User: A tryptophan on a loop lies among the helices and strands of this site on an MFS transporter from Gordonia bronchialis.

The target is: MIFEPEPDDGPVEVSATYRVAEERHDEFLDAMAAVARSRRRTGARNWRLYRSGDEPDRFVEQFIVSSWSEYRRQHRDRWTSYDHDNVARVLAMTGSGEPDEEHLFTTDVR

The starting nanobody is: QVQLQQSGGGLVQAGGSLRLSCAASGRTSGIFVMGWFRQAPGKEREFVGGINLVTSRTTYADSVRGRFTISRDDAKATVYLQMNSLKPEDTAVYYCATSNLPYISRRSSEYDIWGQGTQVTVSS

A model of the two together, with the target as the first chain:
């Protein structure tokens, strides 16, 4: 990504994609409940988890943070080791070894 | 707060190899990613490669893919950059840096703590 967001840019829609083997779906959903609580506690709005209808092992976490600096502050300043461990547990279940994360900013349509 | 101490580097002939080290000390909790960047005189700092410390996944810039390898030694809290088949174009100051974001970013602005830098010079 070559676009450099300004600290006040926002709101930011964050989307993280996970691919999880079927035998781990229940464990993944339990772990994601803890991640959801961590994100909401530290500033996220409208948190949802989606399962792809086209790729049954693909899940997408989506949420909104008020600004780019707030998203950075969430991780840098507000997460405890418990929050870090919750996210780390979910990352360990993904088949790609890393979530595919996107950061989307509103743009005007004409 | 975490501190990063770099070592390795130096002068090497083209085609040679070097291994850079980045040792972390202090509070390392909350770190997901270690990245390597480099800066040649008169140029902007550029991404070289990175490692996700939870998953061990690595990513490399196209210019170094196949020649550079990132590895880790958790007992020493150290990440390494093995640089093989070095070219004069690899001459730069190399920096390691950490990020609390769960993905490997190629943008230096998303890294929080930086090592002091290590000079690598590749002679023809």
């Amino acid at each position: 990504m070559i676009f450099e967001p300004e600290p006040d840019d926002g709101p930011v829609e964050v989307s993280a994609t996970y691919r999880v083997a079927e035998e781990r779906h229940d464990e993944f959903l339990d772990a994601m409940a803890a991640v959801a609580r961590s994100r909401r506690r530290t500033g996220a709005r409208n948190w949802r988890l989606y399962r792809s209808g086209d790729e049954p092992d693909r899940f997408v976490e989506q949420f909104i943070v008020s600004s780019w600096s707030e998203y950075r502050r969430q991780h840098r300043d507000r997460w405890t080791s418990y929050d870090h461990d919750n996210v780390a547990r979910v990352l360990a279940m993904t088949g790609s070894g890393e979530p595919d994360e996107e950061h989307l900013f509103t743009t005007d349509v004409r | 707060q975490v501190q990063l101490q770099q070592s390795g580097g130096g002068l090497v002939q083209a085609g040679g190899s070097l291994r850079l080290s980045c040792a972390a000390s202090g509070r390392t909790s909350g770190i997901f990613v270690m990245g390597w960047f480099r800066q040649a005189p008169g140029k902007e700092r550029e991404f070289v490669g990175g490692i996700n410390l939870v998953t061990s996944r690595t990513t490399y810039a196209d210019s170094v893919r196949g020649r550079f390898t990132i590895s880790r030694d958790d007992a020493k809290a150290t990440v390494y950059l093995q640089m093989n088949s070095l070219k004069p174009e690899d001459t730069a100051v190399y920096y390691c840096a950490t990020s609390n974001l769960p993905y490997i970013s190629r943008r230096s602005s998303e890294y929080d703590i930086w090592g002091q830098g290590t000079q690598v010079t590749v002679s023809s």

How should I read the trials?

Reply: All structures and binding effects here come from prediction, with no laboratory measurement. Each trial mutates the best design so far and is compared with it. Numbering is sequential along each chain, not by antibody convention.

User: Does L101F with E110Y, both in CDR3, undermine binding?

Reply: No, predicted binding keeps pace, and neither is kept. F101 rests on target Y71, R72 and H75, as leucine does. Y110 retains target W68 and trades a backbone hydrogen bond with R72 for a bond to H103, which binder Y103 releases.

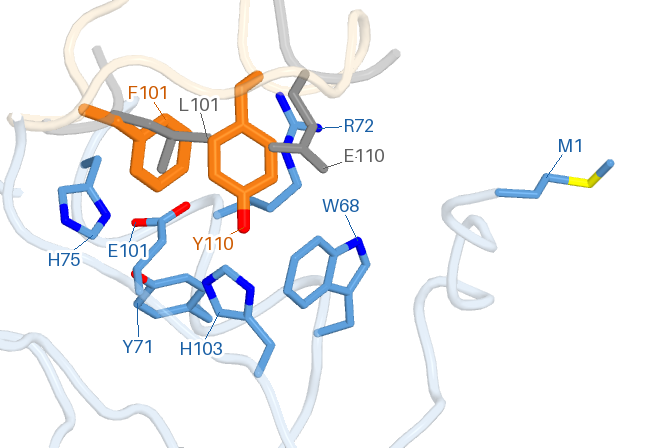
L101F and E110Y near target W68, Y71, H75 and H103, with old side chains gray, new ones orange and target residues blue. Only one of the repeated predictions is pictured each time, with dashes for its possible hydrogen bonds; the description keeps to bonds found in a majority of the models.

User: Should L101S with P102L be avoided?

Reply: Yes, predicted binding drops. L101 lies against target Y71, R72 and H75, and P102 against V87. The variant has no reliable placement, and neither mutation can be singled out.

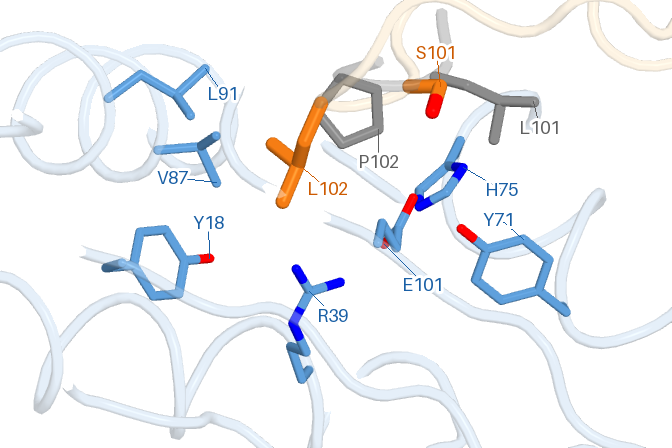
L101S and P102L near target Y71, H75 and V87.

User: Is F32Q, in CDR1, an upgrade?

Reply: No, it's a large predicted downgrade. F32 nestles among target W79, H84, V87, A88 and L91. With glutamine the binding position becomes uncertain, probably because a polar amide suits this largely hydrophobic patch poorly.

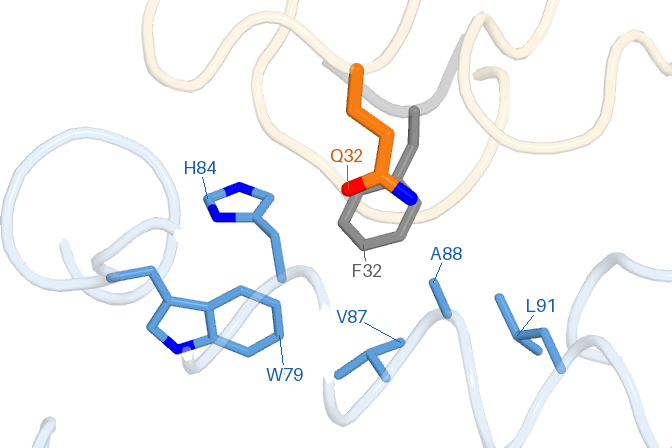
F32Q near target W79, H84, V87, A88 and L91.

User: Does N52D, in CDR2, undermine the interface?

Reply: Yes, severely, in the prediction. N52 only grazes target L91, yet the variant finds no dependable pose. Repulsion from nearby target E98 is one possible cause.

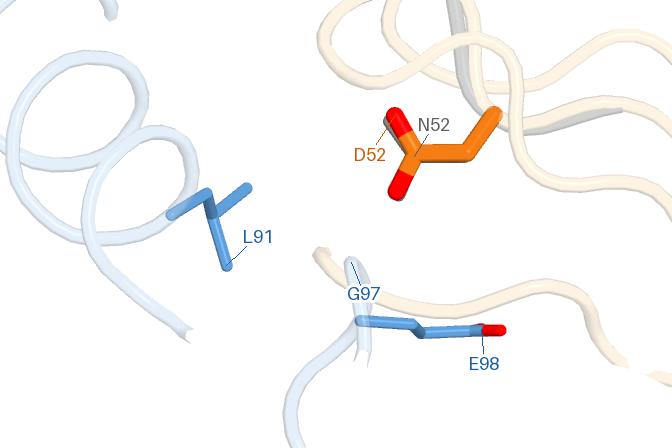
N52D laid onto the earlier design's pose, near target L91, G97 and E98.

User: Should N52Q be avoided?

Reply: Not necessarily; it's predicted to be neutral, and N52 stays. Glutamine brushes target L91 just as lightly. Tolerance of this longer, uncharged amide suggests that aspartate's charge is the trouble.

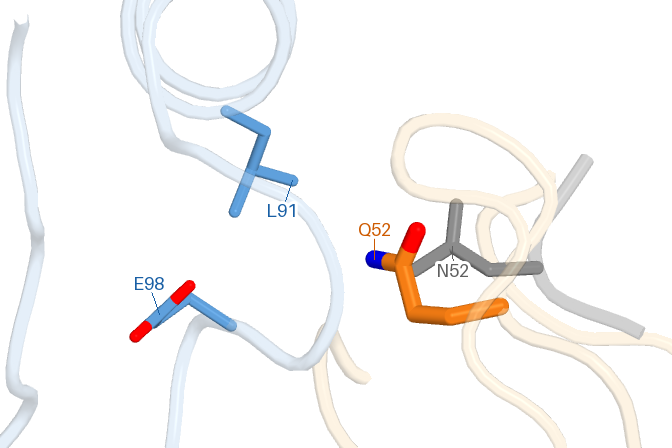
N52Q near target L91 and E98.

User: Is L101D an upgrade?

Reply: Yes, it's a predicted upgrade and becomes the best design so far. Aspartate gives up leucine's contact with target R72, keeps H75 and hydrogen-bonds to Y71, despite the like charge of target E101 nearby. Binder P102 now reaches target W79, while binder Y103 leaves target H103 for A16 and a hydrogen bond with Y18. The new bonds and repositioned loop plausibly outweigh the repulsion.

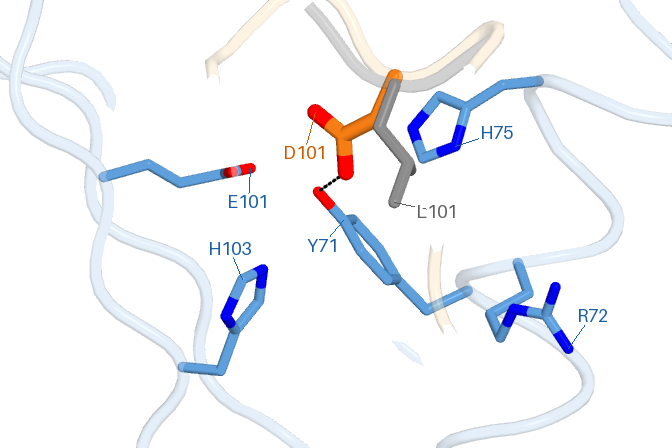
L101D near target Y71, R72, H75 and E101.

User: Does D101E undermine that?

Reply: Yes, predicted binding weakens. The longer acid hydrogen-bonds to target H75 instead of Y71, and the neighboring binder residues lose target W79, A16 and Y18. Reach seems to matter, since the charge is unchanged.

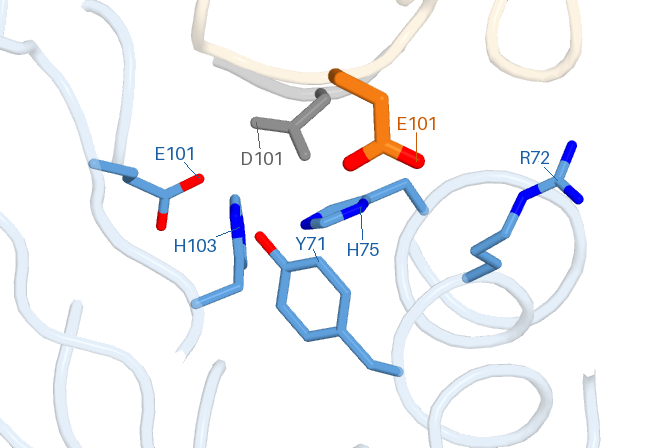
D101E near target Y71, H75 and E101.

User: Should D112N, late in CDR3, be avoided?

Reply: Not necessarily; the predicted effect is neutral, and D112 stays. A salt bridge with target R72 gives way to a hydrogen bond with R76, so the charge appears dispensable.

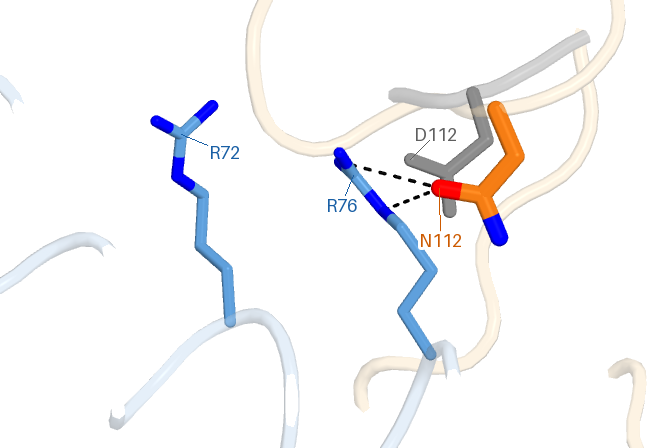
D112N near target R72 and R76.

User: Is I104K an upgrade?

Reply: No, it's a predicted downgrade. This CDR3 isoleucine has no consistent target contact, and lysine merely skims target E98, forming no salt bridge. Binder Y103 loses its packing against target Y18, hinting at a disturbed loop.

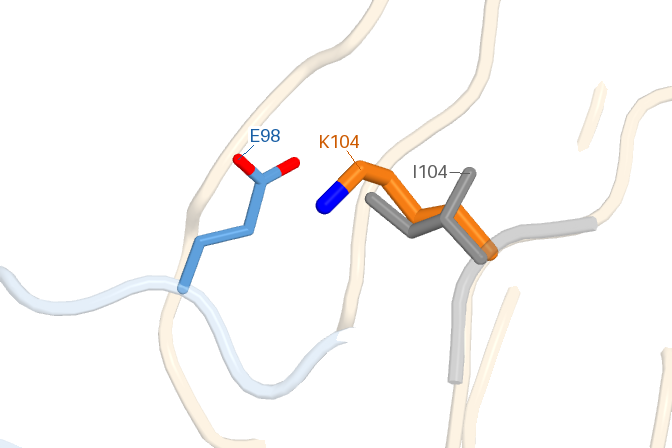
I104K near target E98.

User: Does P102A with Y111V, both in CDR3, undermine binding?

Reply: Yes, the predicted loss is large, with no trustworthy pose. P102 sits against target H75, W79 and V87, whereas Y111 hardly meets R72. Losing proline's rigidity and packing could matter, but the two mutations aren't separated.

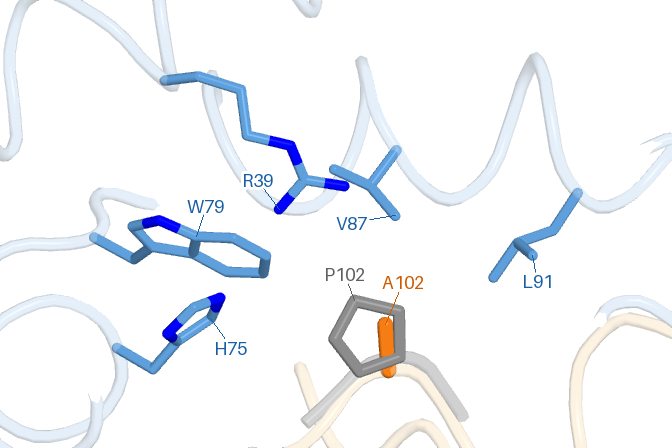
P102A near target H75, W79 and V87.

User: Should E110L be avoided?

Reply: No, it boosts predicted binding and joins D101 in the best design so far. Glutamate touches target W68 but sits near the negative target E101. Leucine removes that charge and packs against target W68, Y71 and R72, while binder R107 gains a salt bridge with target E4. A nonpolar side chain fitting against those two rings is a likely benefit.

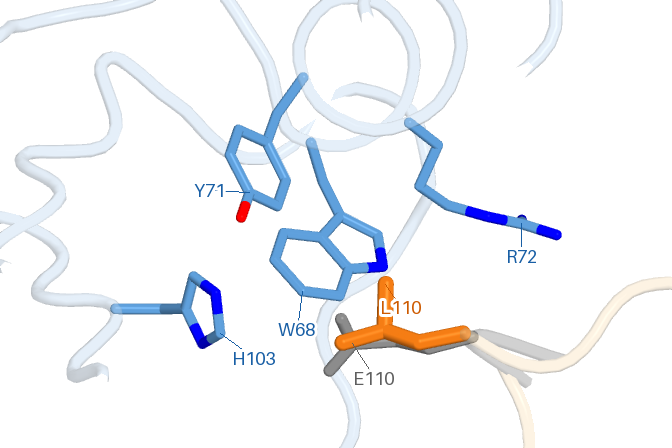
E110L near target W68, Y71 and R72.

User: Is F32I an upgrade?

Reply: No, it's a predicted downgrade. Isoleucine only brushes target H84 and L91, losing W79, V87 and A88. Hydrophobicity alone seems insufficient without phenylalanine's broad ring.

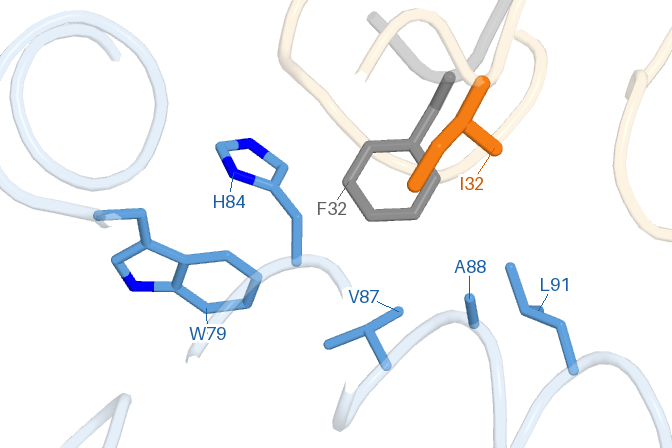
F32I near target W79, H84, V87, A88 and L91.

User: Does R106A, in CDR3, undermine anything?

Reply: No, predicted binding holds level, and R106 stays. Either side chain scarcely reaches target I2, so there is apparently little to lose.

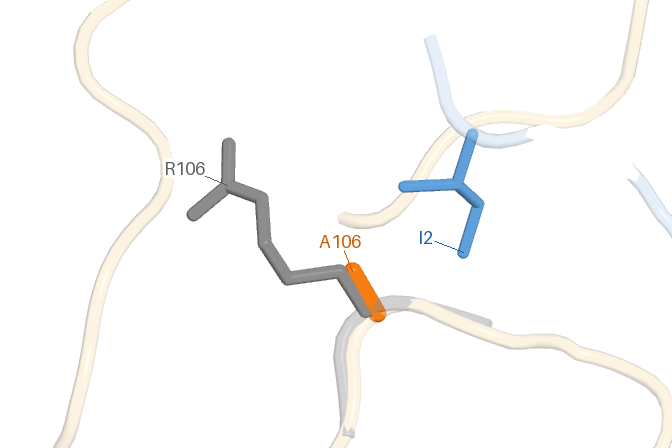
R106A near target I2.

User: Should F32I with Y103H be avoided?

Reply: Yes, predicted binding drops sharply. I32 retains only target H84. Histidine keeps tyrosine's hydrogen bond to target Y18 but loses the one to R39, along with packing on A16 and P99. The fall exceeds that of F32I alone, suggesting the smaller ring adds to the damage.

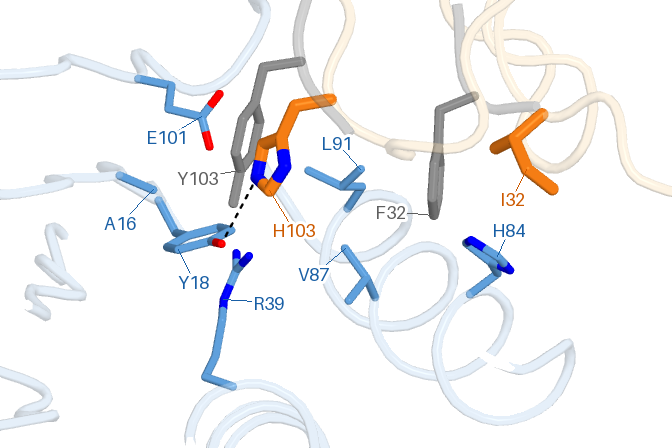
F32I and Y103H near target A16, Y18, R39, H84 and L91.

User: Is D112E an upgrade?

Reply: No, it's a predicted sideways move and isn't kept. Aspartate now pairs with target R76, and glutamate bridges both R72 and R76. The extra salt bridge brings no evident benefit.

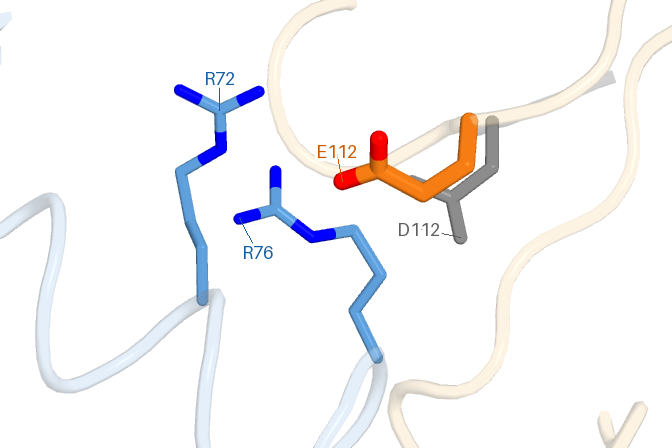
D112E near target R72 and R76.

User: Does V54G in CDR2 with S109N in CDR3 undermine binding?

Reply: Yes, greatly, according to the prediction. Glycine gives up most of valine's contact with target A88 and L91, and binder F32 slips off target W79, V87 and A88. N109 preserves serine's hydrogen bonds to target E4 and R72 and adds contacts with P5 and W68. The lost hydrophobic packing is a plausible cause, though neither mutation is tried alone.

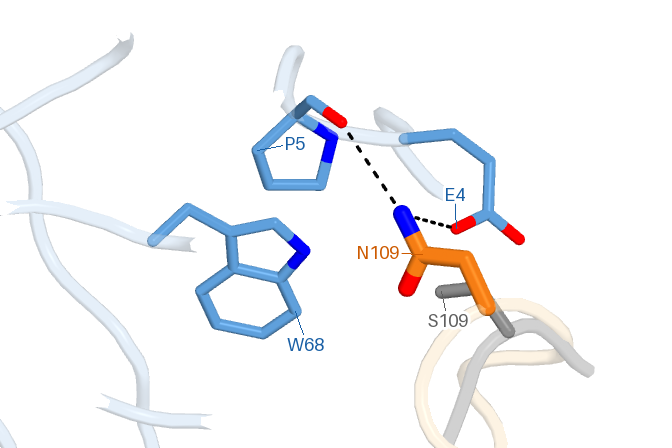
S109N near target E4, P5 and W68.

User: Should G30L in CDR1 with Y103F be avoided?

Reply: No, the pair improves predicted binding, and both enter the best design so far. Glycine barely reaches target H84, whereas leucine settles against T80 and S81. F103 loses tyrosine's hydrogen bonds to target Y18 and R39 and its contact with L91, but still covers A16, Y18, P99 and E101 and adds D100. Added packing may explain the gain, but neither mutation can take sole credit.

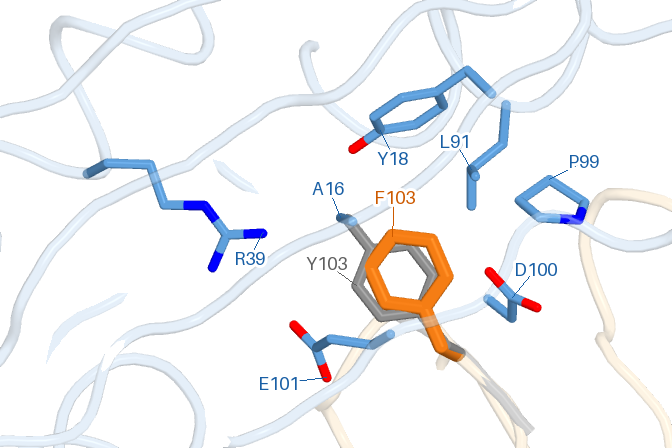
Y103F near target A16, Y18, R39, P99, D100 and E101.

User: Is V54I an upgrade?

Reply: No, it's a predicted sideways move, so V54 stays. Both side chains lean on target A88 and L91, and the extra carbon finds no new partner.

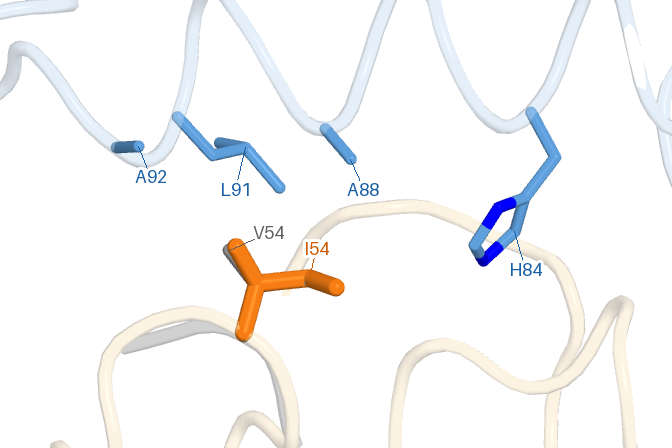
V54I near target A88 and L91.

User: Which design is best overall?

Reply: The one carrying G30L, L101D, Y103F and E110L. It is predicted to bind far better than the start, with a confidently modelled interface.

Its sequence is: QVQLQQSGGGLVQAGGSLRLSCAASGRTSLIFVMGWFRQAPGKEREFVGGINLVTSRTTYADSVRGRFTISRDDAKATVYLQMNSLKPEDTAVYYCATSNDPFISRRSSLYDIWGQGTQVTVSS

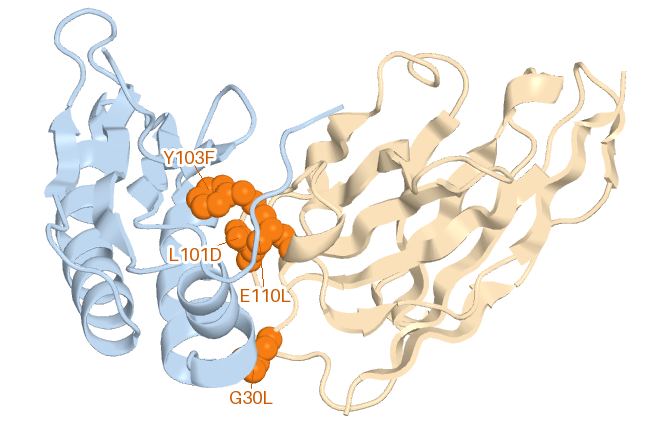
The final complex, with the target pale blue, the binder pale orange and side chains that differ from the start as orange spheres.

User: What does this target want from a binder?

Reply: The predictions favor hydrophobic cover with a few well-placed polar groups. Binder position 32 prefers phenylalanine against target W79, H84, V87, A88 and L91, flanked by valine or isoleucine at 54 and proline at 102. Position 101 favors a short acid that reaches target Y71, and 110 a leucine against W68, Y71 and R72. Phenylalanine at 103 over target A16 and Y18 is favored together with leucine at 30 against T80 and S81. Binder R107 and S109 hold target E4, and binder R57 hydrogen-bonds to the target loop around T94, while positions 106 and 112 tolerate the changes tried.

The predictions argue against glutamine or isoleucine at binder position 32, aspartate at 52, glutamate at 101 and lysine at 104. Replacing P102, removing the side chain at 54 and placing histidine at 103 also look risky, though each is seen only alongside another mutation.